The binder covers a largely helical surface of a dioxygenase from Neisseriaceae, where acidic side chains lie among phenylalanines and leucines and the helices give way to loops. It is an antibody Fv with two chains, VH and VL, each numbered sequentially rather than by an antibody scheme.

Target sequence: MMSDFTEITQFIQTASSAEVRETLDFLLNECTLDQTPNAETVRQWLQILQQRGGKFEKMTMLCTEFLQDTEQ

Starting design: VH: EVQLVQSGAEVKKPGASVKVSCKASGYTSKKYSIHWVRQAPGQGLEWIGGITPRSGFTIYRRKFQGRVTMTADTSTSTVYMELSSLRSEDTAVYYCARRGKKGKYYWGQGTLVTVSS VL: DVQVTQSPSSLSASVGDRVTITCRSSQSIRSPFGLLGNSWYLHKPGKAPQLLIYEASKLESGVPDRFSGSGSGTDFTLTISSLQPEDFATYYCMQIYLRNNTFGQGTKVEIK

Modelled complex:
């Protein structure tokens, strides 16, 4: 795998809430990857999801929970 | 160090249900998934589905959708797979497997489920 | 659901042969999610499956470098450059698409 999260960032901008939920739950809650997204990348995702509105509130919570865990 | 211990063998009649447990010891990370894979006699490996205990998210292979339920009890570090409406072709060894970093799998010992009249 | 098909279903080979096994998925895994997505396992009766290759081409720790993987999109290949006696086994490709794991039907490699 190319460990480039740019394509995922682009995907999050336009994908349905169901697709985003599945993708973020996998990336943030399962540790199968050699690389995980860093805090800067997840903050970028959080901003995007906040701009997309209330359908994405649960996904913003996944991001904030990850950021709280990562600061440790 | 991570070990997965499954419940013991089961003999069931067609139409019944079976619930297999998978208890993990040596848990150090909350970020993992548990997958269930079976192997019928003389057949290949067949993925049934998986669960992410932290979120409760499940995904099932379409073939099993409607017949399988996976649950997690994080307080006991145990995952369950329940398969209903059993048929003779469901006779198999059922494995749980933890998928961790780098895709490395830690396999349980297997649970033989026999479905016979 | 992703369908995964291996070719051949079985083959006969001698020690020292180069062996190539192919795997095709019904969906491209070139997308962000498919980049997680192709692995190869060795399976012998009575033993747990052994991971050989993950992320299409990365060699698992402890696996001999005679094993290599390649491919992208829908088509993936496992190559054994010089078959050894311990390599006679059944090989499975597996597609990982997020949490979905789909095994191919297996390729049995038998001694000629």
């Amino acid at each position: 795998m190319m460990s480039d999260f740019t394509e995922i960032t682009q995907f999050i901008q336009t994908a349905s809430s169901a697709e985003v939920r599945e993708t973020l739950d996998f990336l943030l809650n399962e540790c199968t990857l050699d690389q995980t997204p860093n805090a800067e990348t997840v903050r970028q995702w959080l901003q995007i999801l906040q701009q997309r509105g209330g359908k994405f509130e649960k996904m913003t919570m996944l991001c904030t929970e990850f950021l709280q865990d990562t600061e440790q | 160090e991570v070990q997965l211990v499954q419940s013991g063998a089961e003999v069931k009649k067609p139409g019944a249900s079976v619930k297999v447990s998978c208890k993990a010891s040596g848990y150090t990370s909350k970020k993992y998934s548990i997958h269930w894979v079976r192997q019928a006699p003389g057949q290949g490996l067949e993925w049934i589905g998986g669960i992410t205990p932290r979120s409760g998210f499940t995904i099932y292979r379409r073939k099993f959708q409607g017949r399988v339920t996976m649950t997690a009890d994080t307080s006991t570090s145990t995952v369950y797979m329940e398969l209903s409406s059993l048929r003779s072709e469901d006779t198999a060894v059922y494995y749980c497997a933890r998928r961790g970093k780098k895709g490395k799998y830690y396999w349980g010992q297997g649970t033989l489920v026999t479905v016979s009249s | 659901d992703v369908q995964v098909t291996q070719s051949p279903s079985s083959l006969s080979a001698s020690v020292g042969d180069r062996v190539t096994i192919t795997c095709r998925s019904s969906q491209s895994i070139r997308s962000p999610f498919g980049l997680l997505g192709n692995s190869w396992y060795l399976h012998k009766p009575g033993k747990a499956p052994q991971l050989l290759i993950y992320e299409a081409s990365k060699l698992e720790s402890g696996v001999p470098d005679r094993f290599s993987g390649s491919g992208s999109g829908t088509d993936f290949t496992l190559t054994i450059s010089s078959l050894q006696p311990e390599d006679f086994a059944t090989y499975y490709c597996m597609q990982i698409y997020l949490r979905n794991n789909t095994f191919g039907q297996g390729t049995k490699v038998e001694i000629k």

Nothing here is measured in a laboratory: every structure and every effect is a computed prediction. Each variant is built on and compared with the reference, the best design so far. The first reference is the starting design, which cannot be placed reliably on the target.

The first variant carries VH R99S, removing a CDR-H3 arginine whose contacts are undefined. The edit is predicted to be tolerated, but the pose stays uncertain and the arginine is kept.

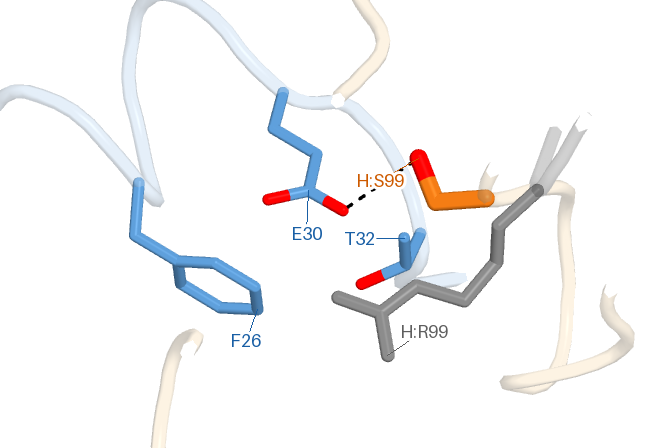
VH R99S is shown with the old side chain in gray, the new one in orange, and target F26, E30 and T32 in blue. Dashes in these pictures mark polar contacts in a single prediction; the discussion ignores those that don't recur across predictions.

VL F33V shrinks a CDR-L1 aromatic residue, also without known partners. Computed binding hardly moves, no clear pose emerges, and the reference stands.

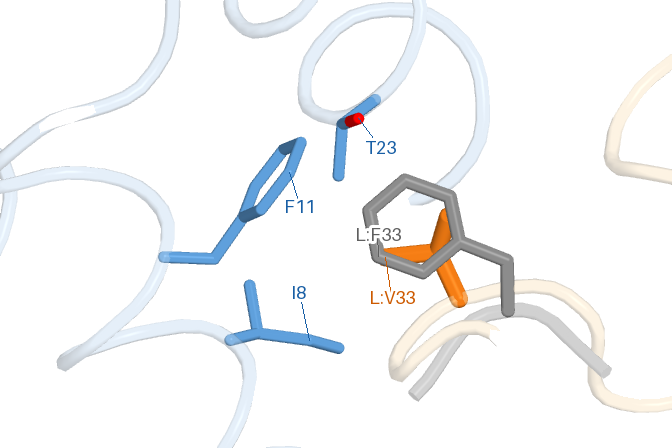
VL F33V is shown with target I8, F11 and T23.

VH R54K and F57Y are conservative edits to two CDR-H2 residues with no assigned contacts. Predicted affinity is about the same. The placement remains unresolved, and neither edit is adopted.

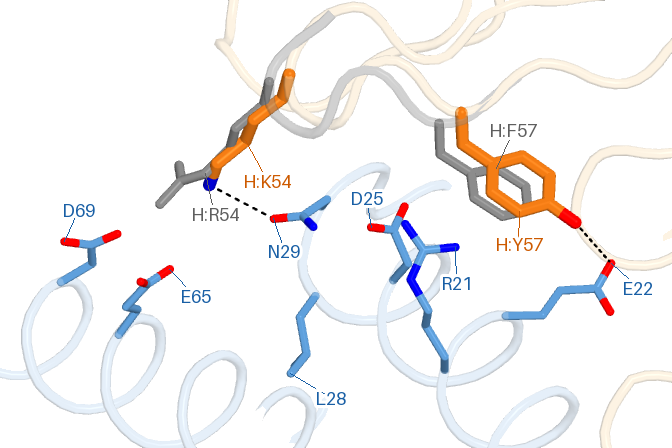
VH R54K and F57Y appear with target R21, E22, D25, N29 and D69.

The next variant combines VH K102F and G103A in CDR-H3 with VL E55K in CDR-L2, again at positions without defined partners. The set is predicted to be tolerated, but it neither improves on the reference nor settles the pose, and is left behind.

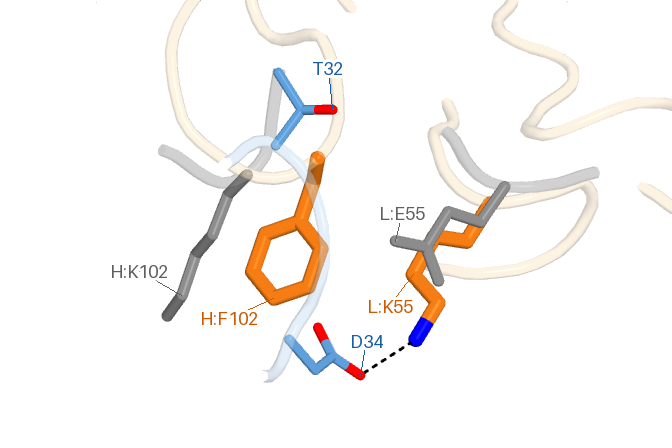
VH K102F and VL E55K appear near target T32 and D34, with the old binder laid onto the new pose.

VH R99D reverses a charge, while VL L35M and L98I reshape two leucines; none of the old residues has reliable contacts. Predicted binding is weaker, and the edits are dropped. Without a trustworthy pose, contacts cannot explain the loss.

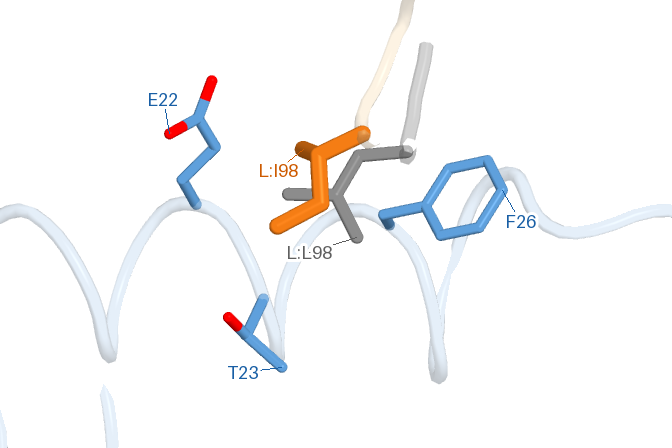
VL L98I is shown with target E22, T23 and F26.

VH F57M comes with VL L36D and the framework edit VL Y54D, replacing three bulky residues whose partners are unknown. Computed binding goes down, with no dependable structure to show why. The starting design remains the reference.

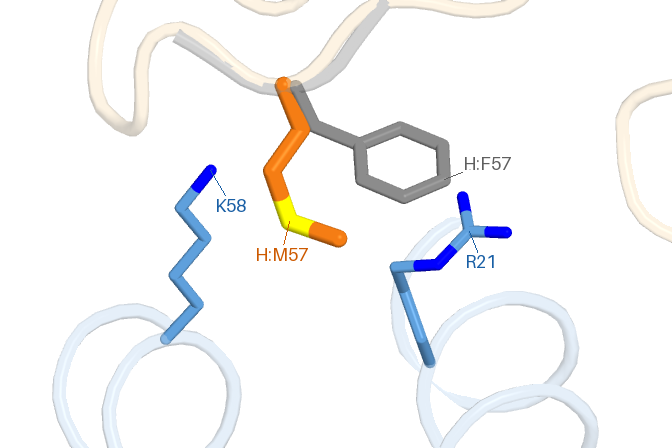
VH F57M appears near target R21 and K58, with the old binder laid onto the new pose.

VH F57Y returns, now with VL S31K and G34F in CDR-L1, all at positions lacking assigned contacts. Predicted binding is stronger, and a confident pose appears. VH Y57 lies against target R21, E22 and D25, VL K31 grazes target E7, and VL F34 finds no consistent partner. Since the earlier variant containing VH F57Y brings no gain, the VL edits may contribute, though their contacts do not show how. All three enter the reference.

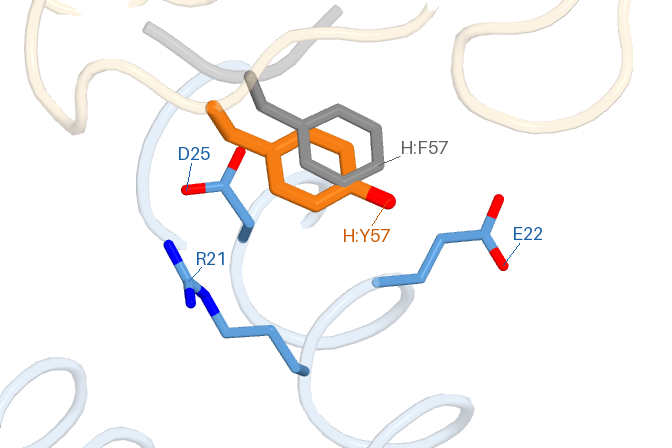
VH F57Y is shown with target R21, E22 and D25.

VH S33D alters a CDR-H1 serine hydrogen-bonded to target E30, and VL L98N alters a CDR-L3 leucine resting on target E22 and F26. Predicted affinity falls sharply, and the pose becomes uncertain again. Aspartate probably repels target E30, while polar asparagine would cover the ring of target F26 poorly. Either could account for the loss, and both are discarded.

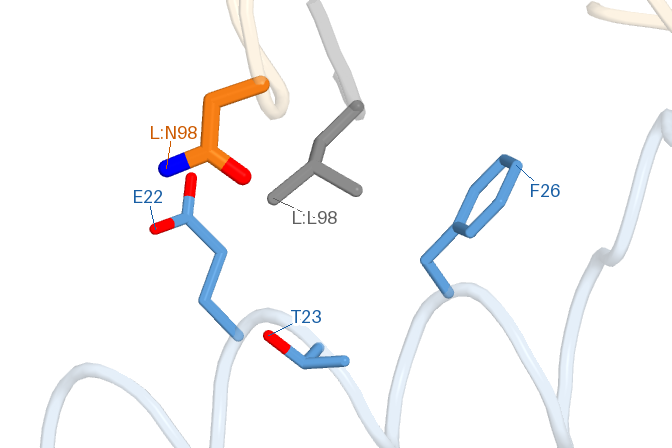
VL L98N appears with target E22, T23 and F26, with the variant laid onto the reference pose.

VH T52I replaces a threonine that hydrogen-bonds to target D25 and touches N29. Its companion, VL R99S, removes an arginine that forms salt bridges with target D25 and E30, bonds to the D25 backbone and lies against F26. Computed binding goes up substantially, and the pair is carried forward. VH I52 now nestles against target D25 and N29, while VL S99 only brushes target E22 and F26. Isoleucine may fit better, or burying the arginine may cost more than its salt bridges repay; the two effects cannot be separated.

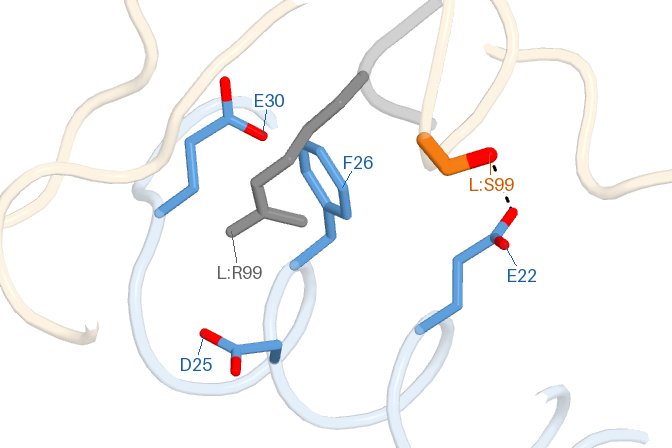
VL R99S is shown with target E22, D25, F26 and E30.

In CDR-H1, VH S29F changes a serine with no lasting target contact, and VH K31R changes a lysine that bonds to the backbone of target L28 and touches N29 and E30. The pair is predicted to be damaging and is not kept. VH F29 finds no steady partner. VH R31 and Y32 now meet target C31, the former through a backbone hydrogen bond, but the bonds from VH K31 to target L28 and from VH Y32 to target N29 disappear. The loop seems to trade its backbone pairing for a poorer one.

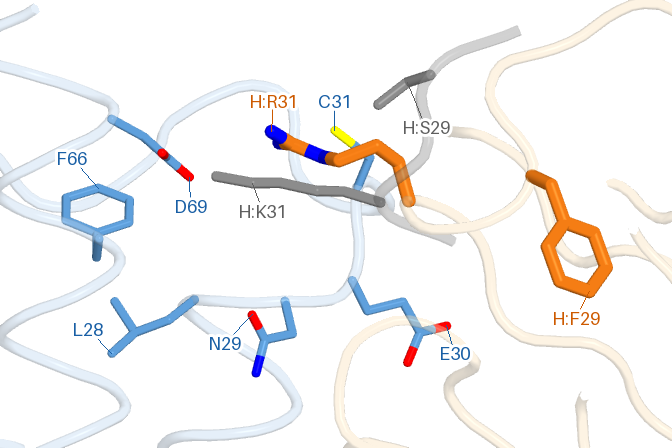
VH K31R and S29F appear with target L28, N29, E30 and C31.

VL N100R alone replaces a CDR-L3 asparagine that makes no consistent contact. Predicted affinity rises, and the edit joins the reference. The arginine lies against target E22 and forms a salt bridge with it, while VH I59 gains contact with target E22 and VL P32 with target F11. Its length and positive charge probably let it engage an acid that asparagine cannot reach.

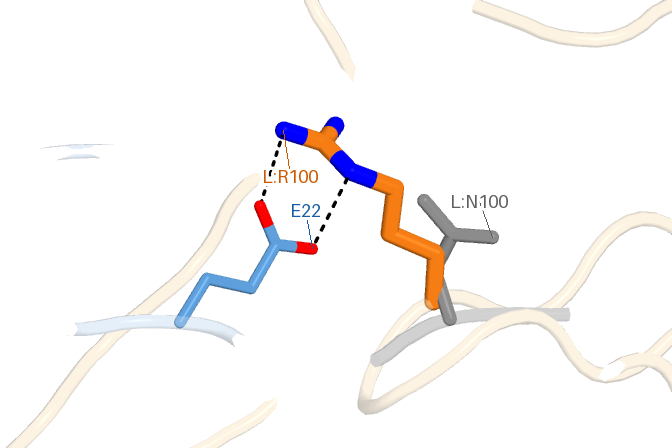
VL N100R is shown with target E22.

VH K102D reverses the charge of a CDR-H3 lysine that skims target T32. Predicted binding is weaker, so the lysine stays. Aspartate makes the same faint contact, but the pose shifts and VH I52 loses touch with target E30. Repulsion from this acidic surface, which includes target D34, is a plausible cause.

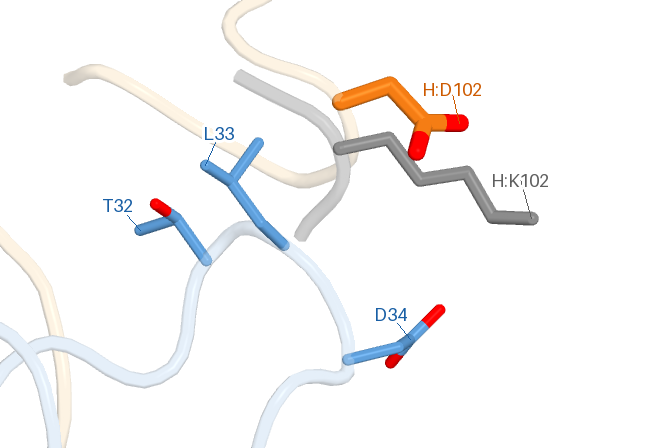
VH K102D is shown with target T32, L33 and D34.

VH I52V trims a residue touching target D25, N29 and E30. Alongside it, VH R54K replaces an arginine that hydrogen-bonds to target N29 and forms a salt bridge with D69. Computed binding goes down, leaving the reference unchanged. Valine no longer reaches target D25, and lysine keeps the salt bridge but loses target N29. Even conservative edits can remove useful atoms, and either loss may matter here.

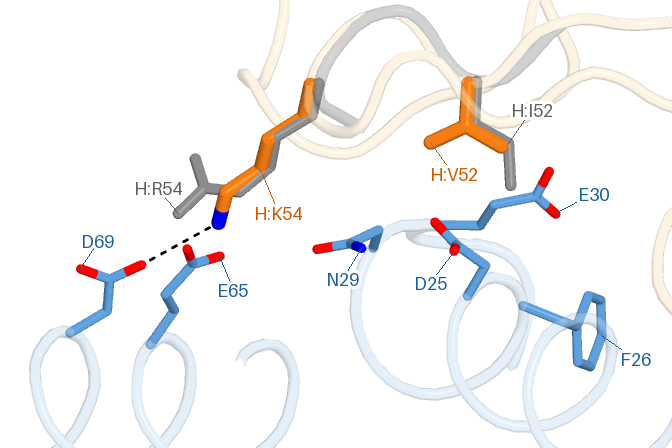
VH I52V and R54K appear with target D25, N29, E30 and D69.

VH G100Y and VL S99I enlarge two small residues, the glycine grazing target T32 and the serine grazing target E22, F26 and E30. The combination is predicted to be advantageous and becomes the reference. VH Y100 still only brushes target T32, whereas VL I99 sits against target F26 and E30. Elsewhere, VL F34 gains target F5 and VL P32 loses target F11. Better nonpolar cover of target F26 is a likely reason, although neither edit is tested alone.

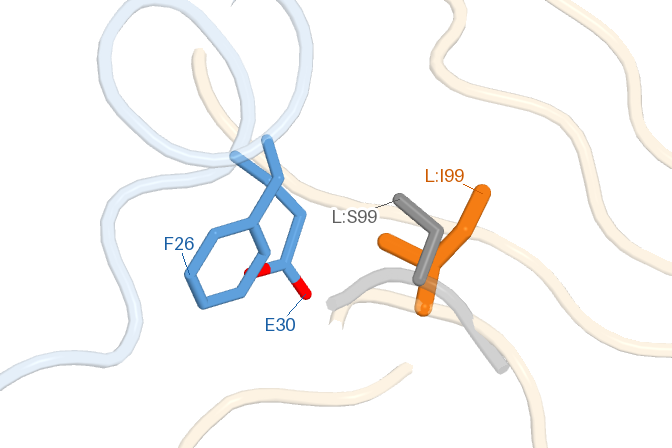
VL S99I is shown with target F26 and E30.

VH S55E, VH Y57P and VL I99T replace, respectively, a hydrogen-bond partner of target D25, a ring lying across target R21, E22 and D25, and the isoleucine on target F26 and E30. Predicted binding is far weaker, and the variant is set aside. VH E55 touches target N29 but approaches the like charge of target E65, VH P57 retains only target D25, and VL T99 hydrogen-bonds to target E30 while giving up F26. CDR-L1 contacts also change: VL K31 gains a salt bridge to target E19, VL P32 meets target I8 and F11, and VL F34 leaves target S3. Repulsion and lost packing probably outweigh the gains.

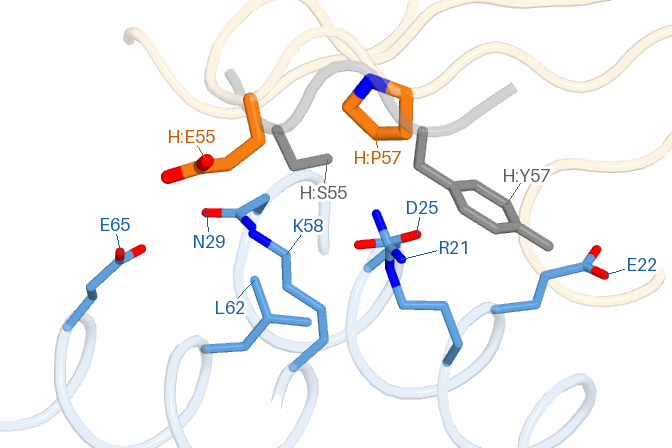
VH S55E and Y57P appear with target R21, E22, D25, N29 and E65.

The best design overall carries VH T52I, F57Y and G100Y with VL S31K, G34F, R99I and N100R. Its modelled interface is confident, and its predicted binding is far stronger than that of the start.

Final design: VH: EVQLVQSGAEVKKPGASVKVSCKASGYTSKKYSIHWVRQAPGQGLEWIGGIIPRSGYTIYRRKFQGRVTMTADTSTSTVYMELSSLRSEDTAVYYCARRYKKGKYYWGQGTLVTVSS VL: DVQVTQSPSSLSASVGDRVTITCRSSQSIRKPFFLLGNSWYLHKPGKAPQLLIYEASKLESGVPDRFSGSGSGTDFTLTISSLQPEDFATYYCMQIYLIRNTFGQGTKVEIK

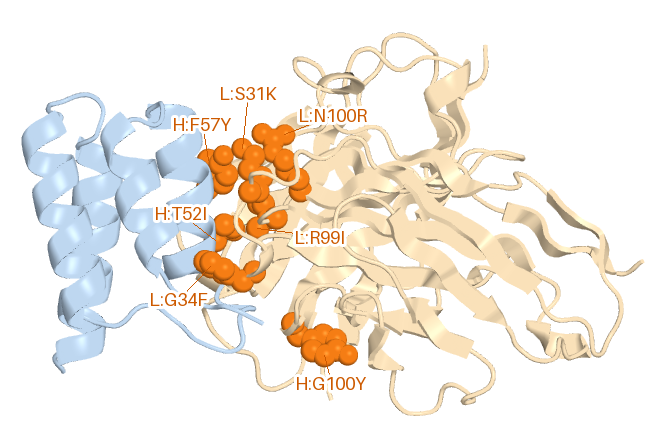
The final complex shows the target in pale blue, the binder in pale orange, and side chains that differ from the start as orange spheres.

The predictions favor a binder that grips target R21 through E30 with both polar and nonpolar side chains. Arginines at VL 100, VH 99 and VH 54 pair with target E22, E30 and D69, respectively, though only the first has its benefit isolated by a single edit. Small, neutral serines at VH 33 and 55 hydrogen-bond to target E30 and D25, while VH K31 and Y32 hold the target backbone at L28 and N29.

Nonpolar VL L35, L98 and I99 surround target F26, the bulky VH I52 and Y57 cover target D25 and its neighbors, and aromatic VL F34 reaches target F5, I8 and L33. The predictions disfavor new acids facing this surface, most directly at VH 102 and, in combined edits, at VH 33 and 55. With the same caution about combined edits, they argue against shortening VH 52 or 57, exchanging lysine and arginine at VH 31 or 54, and making VL 98 or 99 polar.